Engineer: The surface this minibinder covers lies on a Bacteroidales thioredoxin, where loops and helices present a tryptophan, a phenylalanine, a cysteine and several polar and basic side chains.

The target is: MKKMVCLLSVCLALAACGMQGRSEKEIQTSDKVVVENSEVTAKDHVEVLYFHGKQRCATCIAIENNTLAVMKENLSEQAKKGEVVFKVIDISKKENEKIAEKYEVTWSSLFVVRYKNGQETAENMTQFAFGNARKSPEVFKEGLVKTVNDMLK

The 94-residue starting binder is: GEEEYSVEELEEVLENGKMFIVFDVLMLLPNVELLEVKKTKDNEYYASLLYRHNGREYINDATIPAKRKEDIMLAVNEASKRLLRRVIEIRKSQ

Folding the sequences together gives this model.
């Protein structure tokens, strides 16, 4: 066998087949994103994942700041119990390439992810966040709180 | 809903806005949404935005070669300028 059949071919085949339907056809729908990572945790929880790039616009910064405020003011008891965790992920850093690829992130994006009974369910809130974080911050905060609490049921 | 900026203010933003300023102004408008920002299969960055006015939807987008990760910002900036120009045209025609 020639040595040119390398790792890139496998990665491209997976990306071409598996990922196309998630981001474009669903309009980043919140429903049914079942991630193949099957590692079962002993404890169910919710993660709020905020991805951002190296350079940041005012709206990008507002999403992070208002999400942090929600974690401190509206979800503090859930956070203290470890029921919800906020993670800020700089996608310009090499160590974050895998998690950015998992969620198909290329730019600032907000996800709320439930891990329950070994199942991962993700809601992409990116469009909602950009639409509300600056012009309607209370709408943004209320929607984020509701989404997290709905996932914690 | 109620517009936060006058047509004259939007024109000034379009003419004088630096990287991201146009996008950030658009995100303050009640009837503007960011639709999509992605990397395509053809190694390009794509961004699209939506403006709703009087029951109609106007979409403007841009595609930029994905040579560097930061070039995604060029797609967002160009799509934003295209949409803002359309918003100004529509408001002037009313």
């Amino acid at each position: 066998m020639k040595k040119m059949v390398c790792l890139l071919s496998v990665c491209l085949a997976l990306a071409a087949c598996g990922m196309q339907g998630r981001s474009e056809k669903e309009i980043q729908t919140s429903d049914k994103v079942v991630v193949e990572n099957s590692e079962v945790t002993a404890k169910d929880h919710v993660e709020v994942l905020y991805f951002h790039g190296k350079q940041r616009c005012a709206t990008c910064i507002a999403i992070e700041n208002n999400t942090l405020a929600v974690m401190k003011e509206n979800l503090s008891e859930q956070a203290k119990k470890g029921e919800v965790v906020f993670k800020v992920i700089d996608i310009s850093k090499k160590e974050n390439e895998k998690i950015a690829e998992k969620y198909e992130v290329t730019w600032s994006s907000l996800f709320v992810v439930r891990y329950k009974n070994g199942q991962e369910t993700a809601e992409n809130m990116t469009q909602f966040a950009f639409g509300n974080a600056r012009k309607s911050p209370e709408v943004f905060k209320e929607g984020l709180v509701k989404t997290v609490n709905d996932m914690l049921k | 809903g109620e517009e936060e900026y006058s047509v004259e203010e939007l024109e000034e933003v379009l003419e004088n806005g630096k990287m991201f300023i146009v996008f950030d102004v658009l995100m303050l408008l009640p009837n503007v949404e960011l639709l999509e920002v992605k990397k395509t299969k053809d190694n390009e960055y794509y961004a699209s935005l939506l403006y709703r006015h009087n029951g109609r939807e106007y979409i403007n987008d841009a595609t930029i070669p994905a040579k560097r990760k930061e070039d995604i910002m060029l797609a967002v900036n160009e799509a934003s300028k295209r949409l803002l120009r359309r918003v100004i045209e529509i408001r002037k025609s009313q």

Analyst: The binder's second helix lies against target C57, A58, T59, W107, F130 and R134, with its first strand, third helix and loops adding contacts. Every structure and effect here comes from a computed prediction of the interface, not from a measurement. Each mutant is built on the running best and compared with it, beginning with the starting design.

Engineer: Binder V32, in the first strand, makes a backbone hydrogen bond to target K135. Could you help me understand how V32Y affects recognition?

Analyst: Predicted recognition suffers greatly. The backbone bond survives, but the binder shifts, and its M73 moves from target Q55 to W107. The larger ring may be hard to accommodate, though the contacts don't explain so large a loss.

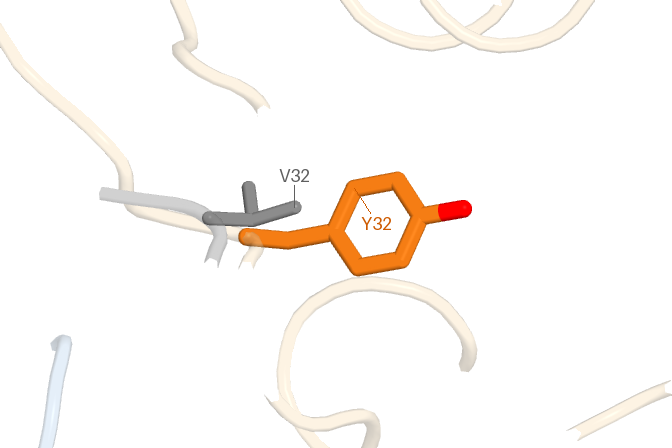
V32Y, with the old side chain gray and the new one orange; target residues, blue in close-ups, are too distant to be drawn here. Each close-up shows one of several predicted models, with close polar atoms joined by dashes; some don't hold up in repeat predictions, and the text doesn't count them.

Engineer: Binder M19 sits in a loop with no steady target contact. What's M19F likely to do to binding?

Analyst: Likely nothing, as modelled. The pose changes and the ring rests against target Q55, but an added contact need not bring a net benefit.

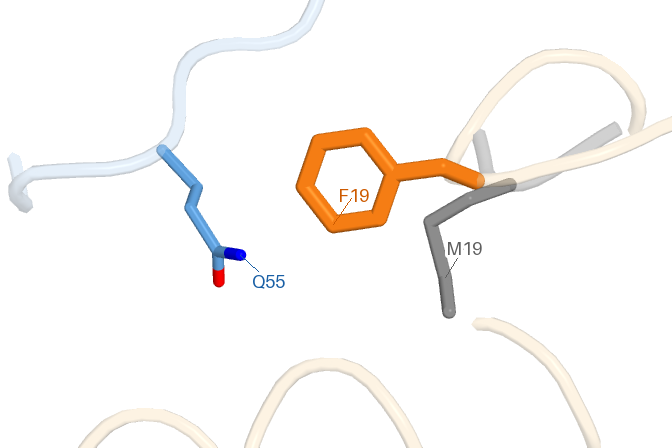
M19F beside target Q55.

Engineer: Binder V76, in the third helix, leans on target W107. Does V76F confer improved recognition?

Analyst: No, predicted recognition worsens sharply, and the binder can no longer be placed reliably. The space beside the tryptophan may suit a compact side chain better than a ring.

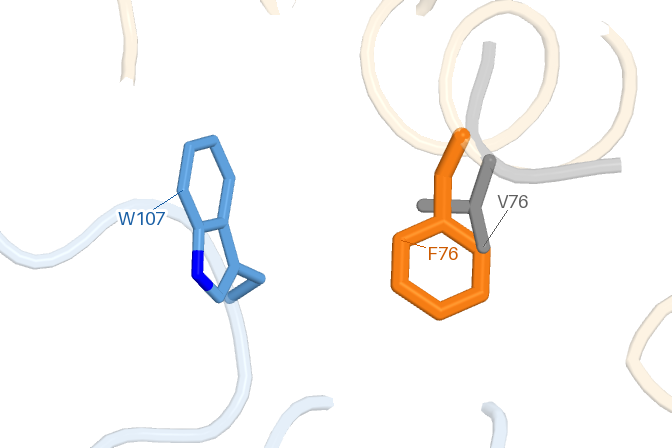
V76F with target W107.

Engineer: Binder E36, in the first strand, has no consistent target partner. True or false: E36D strengthens binding.

Analyst: False; computed binding is essentially unchanged. The binder moves, but the shorter acid finds no steady partner either, which probably explains the indifference.

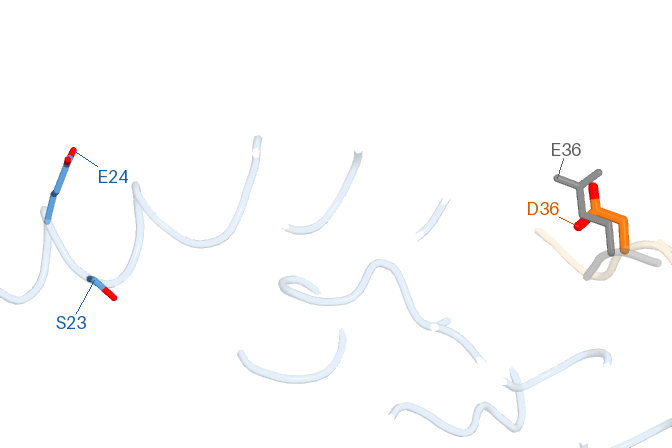
E36D with target S23 and E24.

Engineer: Binder D24, in the second helix, touches target C57 and A58 and hydrogen-bonds to the backbone of A58 and T59 and to the T59 side chain. It also makes a salt bridge and a backbone hydrogen bond with target R134. Gain, loss or no change from D24K?

Analyst: A large predicted loss, with no dependable bound arrangement. Aspartate can accept hydrogen bonds from backbone amides and a hydroxyl while pairing with arginine. Lysine's side chain cannot accept those bonds and would presumably repel the arginine.

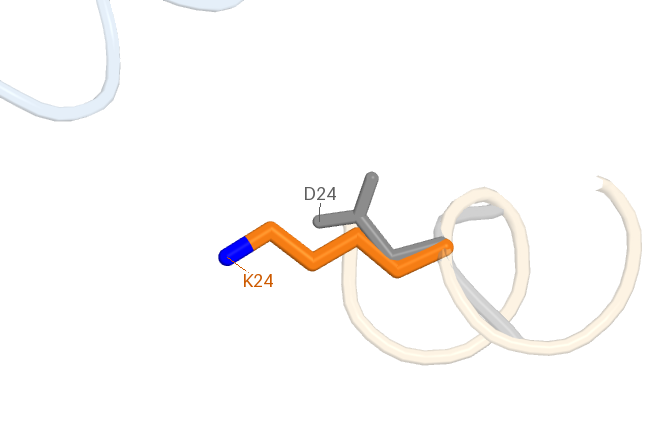
D24K, with the old binder laid onto the new pose and no target residue near enough to draw.

Engineer: Binder M27, also in the second helix, nestles against target T59 and F130. Would the M27W mutant bind more weakly than the running best, or more strongly?

Analyst: Much more weakly, the prediction suggests, and its placement becomes uncertain. Flexible methionine can plausibly fit a space that a broad, rigid indole cannot.

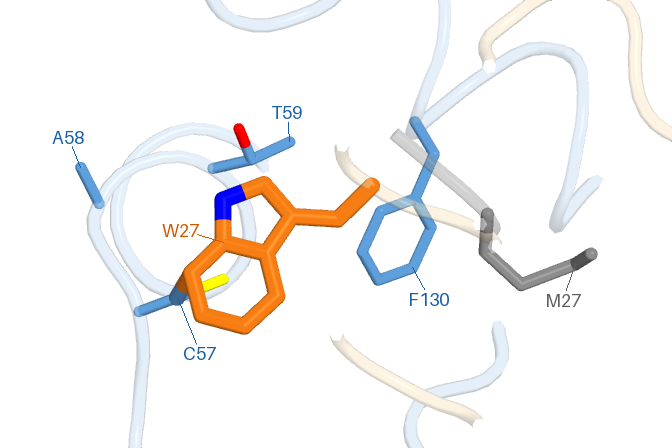
M27W, with the old binder laid onto the new pose, near target C57, A58, T59 and F130.

Engineer: Binder L34, in the first strand, contacts target W107 and F130. I wonder what L34W does to recognition.

Analyst: Predicted recognition looks essentially the same. In a shifted pose, the tryptophan keeps both partners, reaches target T126 and Q127, and makes a backbone hydrogen bond to Q127. There seems to be room for bulk here but little reward, so leucine stays.

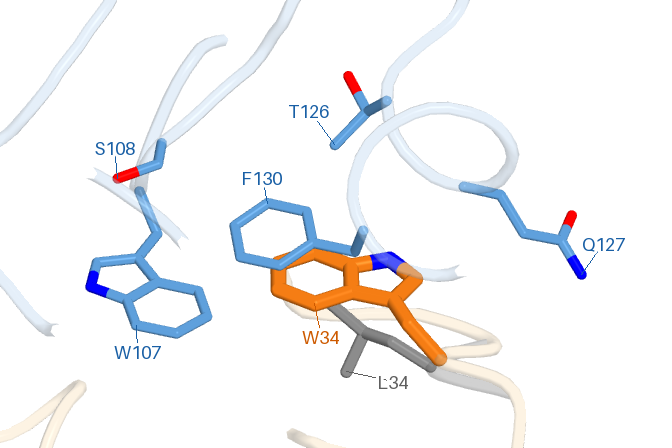
L34W among target W107, S108, T126, Q127 and F130.

Engineer: Binder L28, in the second helix, lies against target R134. What's L28A likely to do to binding?

Analyst: It is expected to diminish it. The binder repositions, and alanine only grazes target K135. Leucine probably supplies useful packing along the hydrocarbon part of the arginine, beyond the reach of a methyl group.

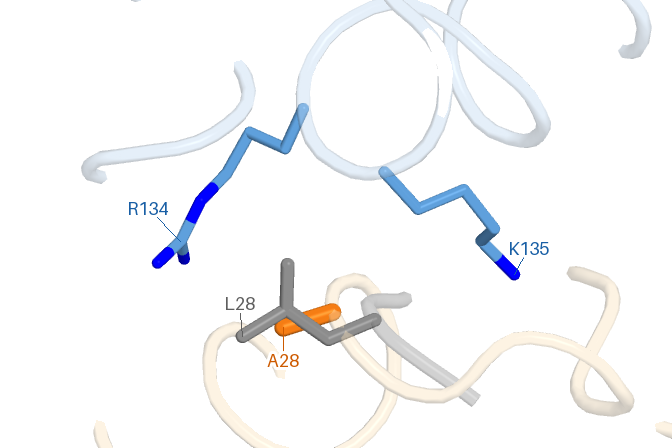
L28A with target R134 and K135.

Engineer: Binder K69, in the third helix, just brushes target I91, S92 and E97. Does K69Q improve recognition?

Analyst: No; modelled recognition is about the same. The pose adjusts and glutamine hydrogen-bonds to the backbone of target T106, perhaps trading one modest interaction for another.

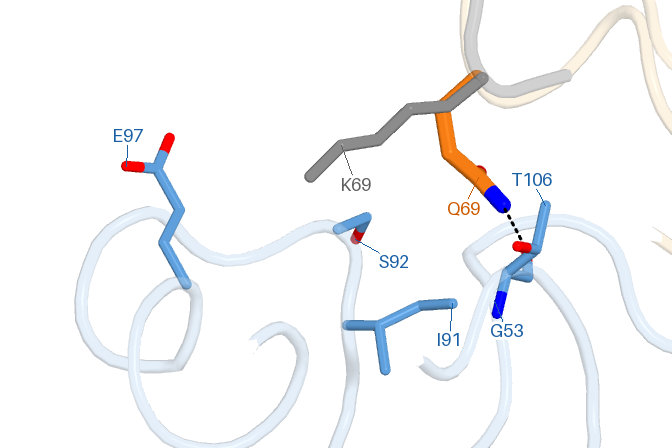
K69Q with target G53, I91, S92, E97 and T106.

Engineer: Binder L74, in the third helix, makes no lasting contact with the target. True or false: L74Y strengthens binding.

Analyst: True, predicted binding improves, and L74Y is carried forward in the running best. Tyrosine has no steady target contact either, so its contacts don't explain the gain. The pose does shift, and the ring might act indirectly on how the helix sits.

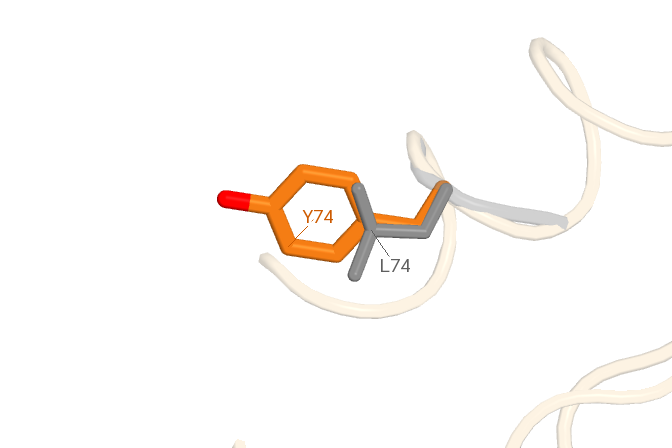
L74Y, with no target residue close enough to be drawn.

Engineer: Binder F23, in the second helix, meets target C57, W107 and F130. Gain, loss or no change from F23I?

Analyst: A heavy loss in the prediction. Isoleucine merely skims target C57, and as the binder moves, its F20 loses target W107 and its M27 loses target T59. The flat phenyl ring seems to fit this hydrophobic patch closely and help seat its neighbours.

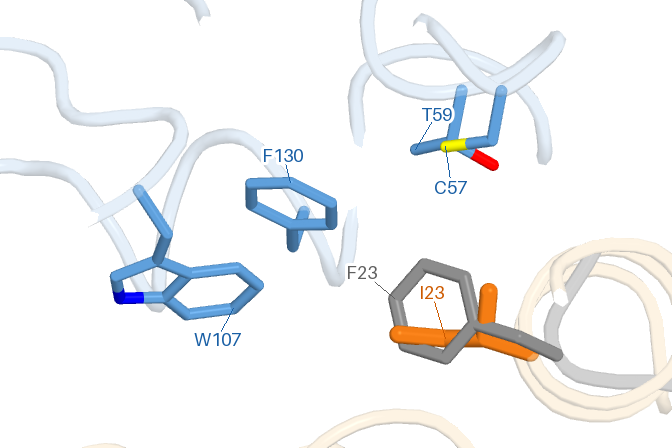
F23I with target C57, T59, W107 and F130.

Engineer: Back to binder V76 and its contact with target W107. Would the V76Y mutant bind more weakly than the running best, or more strongly?

Analyst: Far more weakly, as computed. Tyrosine still touches W107, but binder F20 loses that residue, and binder M27 loses target T59. Together with V76F, this suggests that a ring here crowds the interface and spoils packing elsewhere.

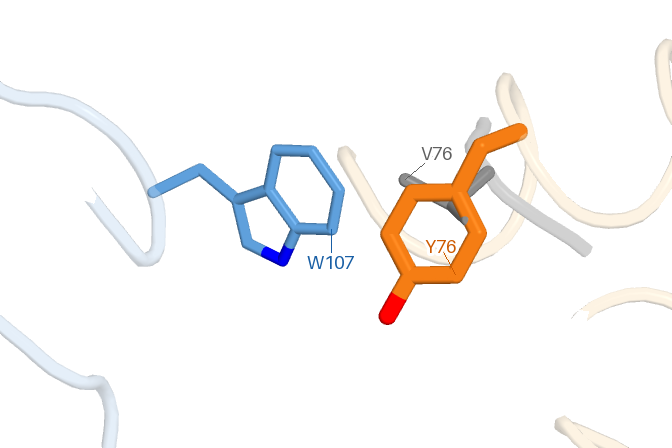
V76Y beside target W107.

Engineer: Take binder F23 again, against target C57, W107 and F130. Could you explain the effect of F23Y on recognition?

Analyst: Predicted recognition suffers badly, and no trustworthy placement emerges. Tyrosine adds only a hydroxyl, which may lack room or a hydrogen-bond partner. With F23I, that points to a need for both the shape and the nonpolar character of phenylalanine.

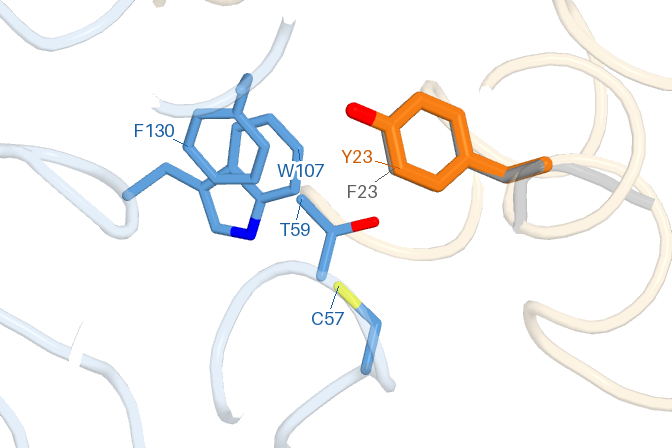
F23Y, with the old binder laid onto the new pose, near target C57, T59, W107 and F130.

Engineer: Binder F20, in a loop, spans target Q55, R56, C57 and W107. What's F20V likely to do to binding?

Analyst: Diminish it greatly, by the prediction. The binder shifts, and valine retains only target C57. It is probably too short to bridge from that loop to the tryptophan.

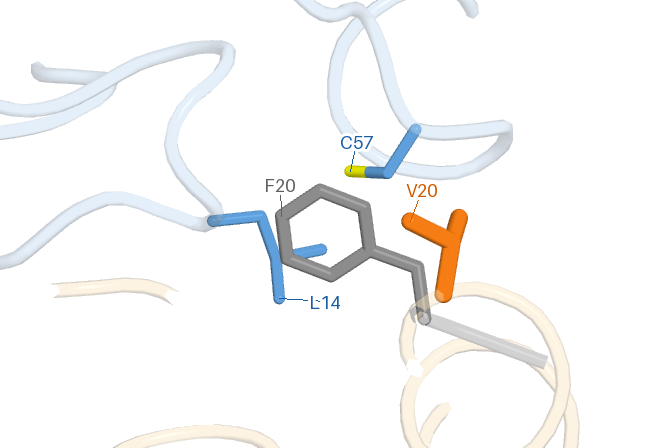
F20V with target L14 and C57.

Engineer: Binder E33, in the first strand, has only glancing contact with target Q127 in the running best. Does E33H confer better recognition?

Analyst: No; predicted recognition is essentially unaffected. Histidine finds no steady partner, suggesting that the glutamate's contact contributes little.

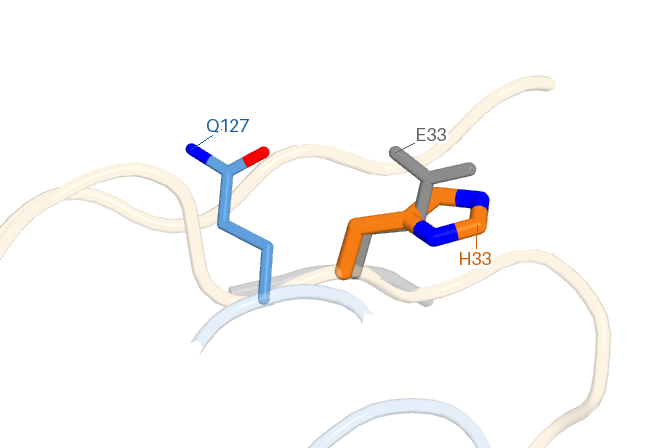
E33H with target Q127.

Engineer: In the running best, binder K69 now hydrogen-bonds to the backbone of target I91 and forms a salt bridge with target E97. True or false: K69R strengthens binding.

Analyst: False; expected binding hardly changes. Arginine keeps the charge but only brushes target I91. Since glutamine is also tolerated, the lysine's polar contacts appear dispensable.

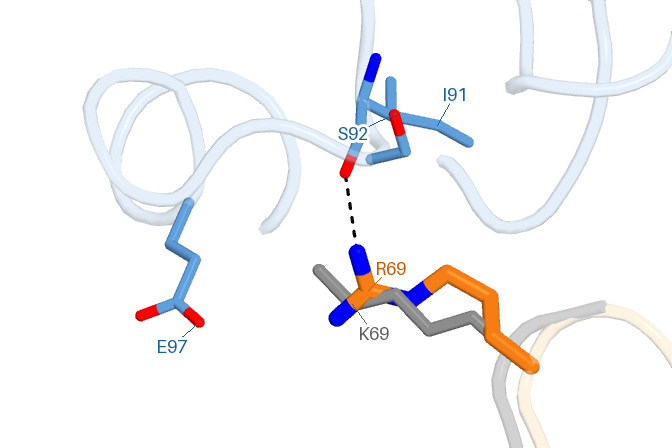
K69R with target I91, S92 and E97.

Engineer: Binder M73, in the third helix, rests on target Q55. Gain, loss or no change from M73D?

Analyst: A predicted gain, and M73D joins the running best. Aspartate gives up the Q55 contact and hydrogen-bonds to target W107. Its carboxylate presumably accepts that bond from the indole NH, adding a directional interaction to a ring already surrounded by hydrophobic side chains.

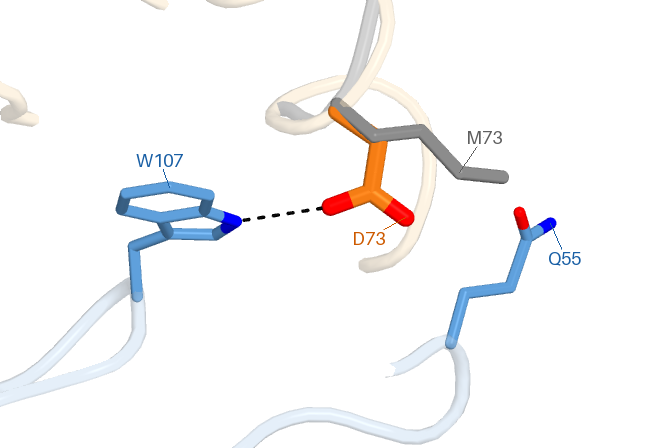
M73D, with the old binder laid onto the new pose, near target Q55 and W107.

Engineer: Which design is best overall?

Analyst: L74Y/M73D, which has a confidently modelled interface and is predicted to bind far better than the start.

Its sequence is: GEEEYSVEELEEVLENGKMFIVFDVLMLLPNVELLEVKKTKDNEYYASLLYRHNGREYINDATIPAKRKEDIDYAVNEASKRLLRRVIEIRKSQ

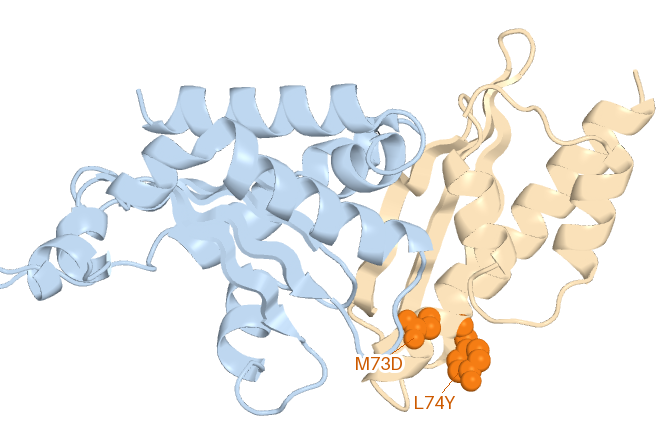
The final complex, with the target pale blue, the binder pale orange and the L74Y/M73D side chains as orange spheres.

Engineer: What does this target want from a binder?

Analyst: The predictions favor closely fitted hydrophobic packing around target C57, W107 and F130. On the binder, that means phenylalanine at 20 and 23, flexible methionine at 27 and compact valine at 76. Binder L34 adds packing and tolerates tryptophan, while V37 and I72 also touch target W107 but are untested.

They also favor well-placed acids: binder D24 against target A58, T59 and R134, and binder D73 at target W107. Binder L28 seems to need its length to cover target R134, and tyrosine at binder position 74 helps without a steady contact.

They disfavor reversing the charge at binder position 24, putting large rings at 27, 32 or 76, shrinking 20, 23 or 28, and adding a hydroxyl at 23. The edits tried at 19, 33, 34, 36 and 69 make little predicted difference, even where they add contacts.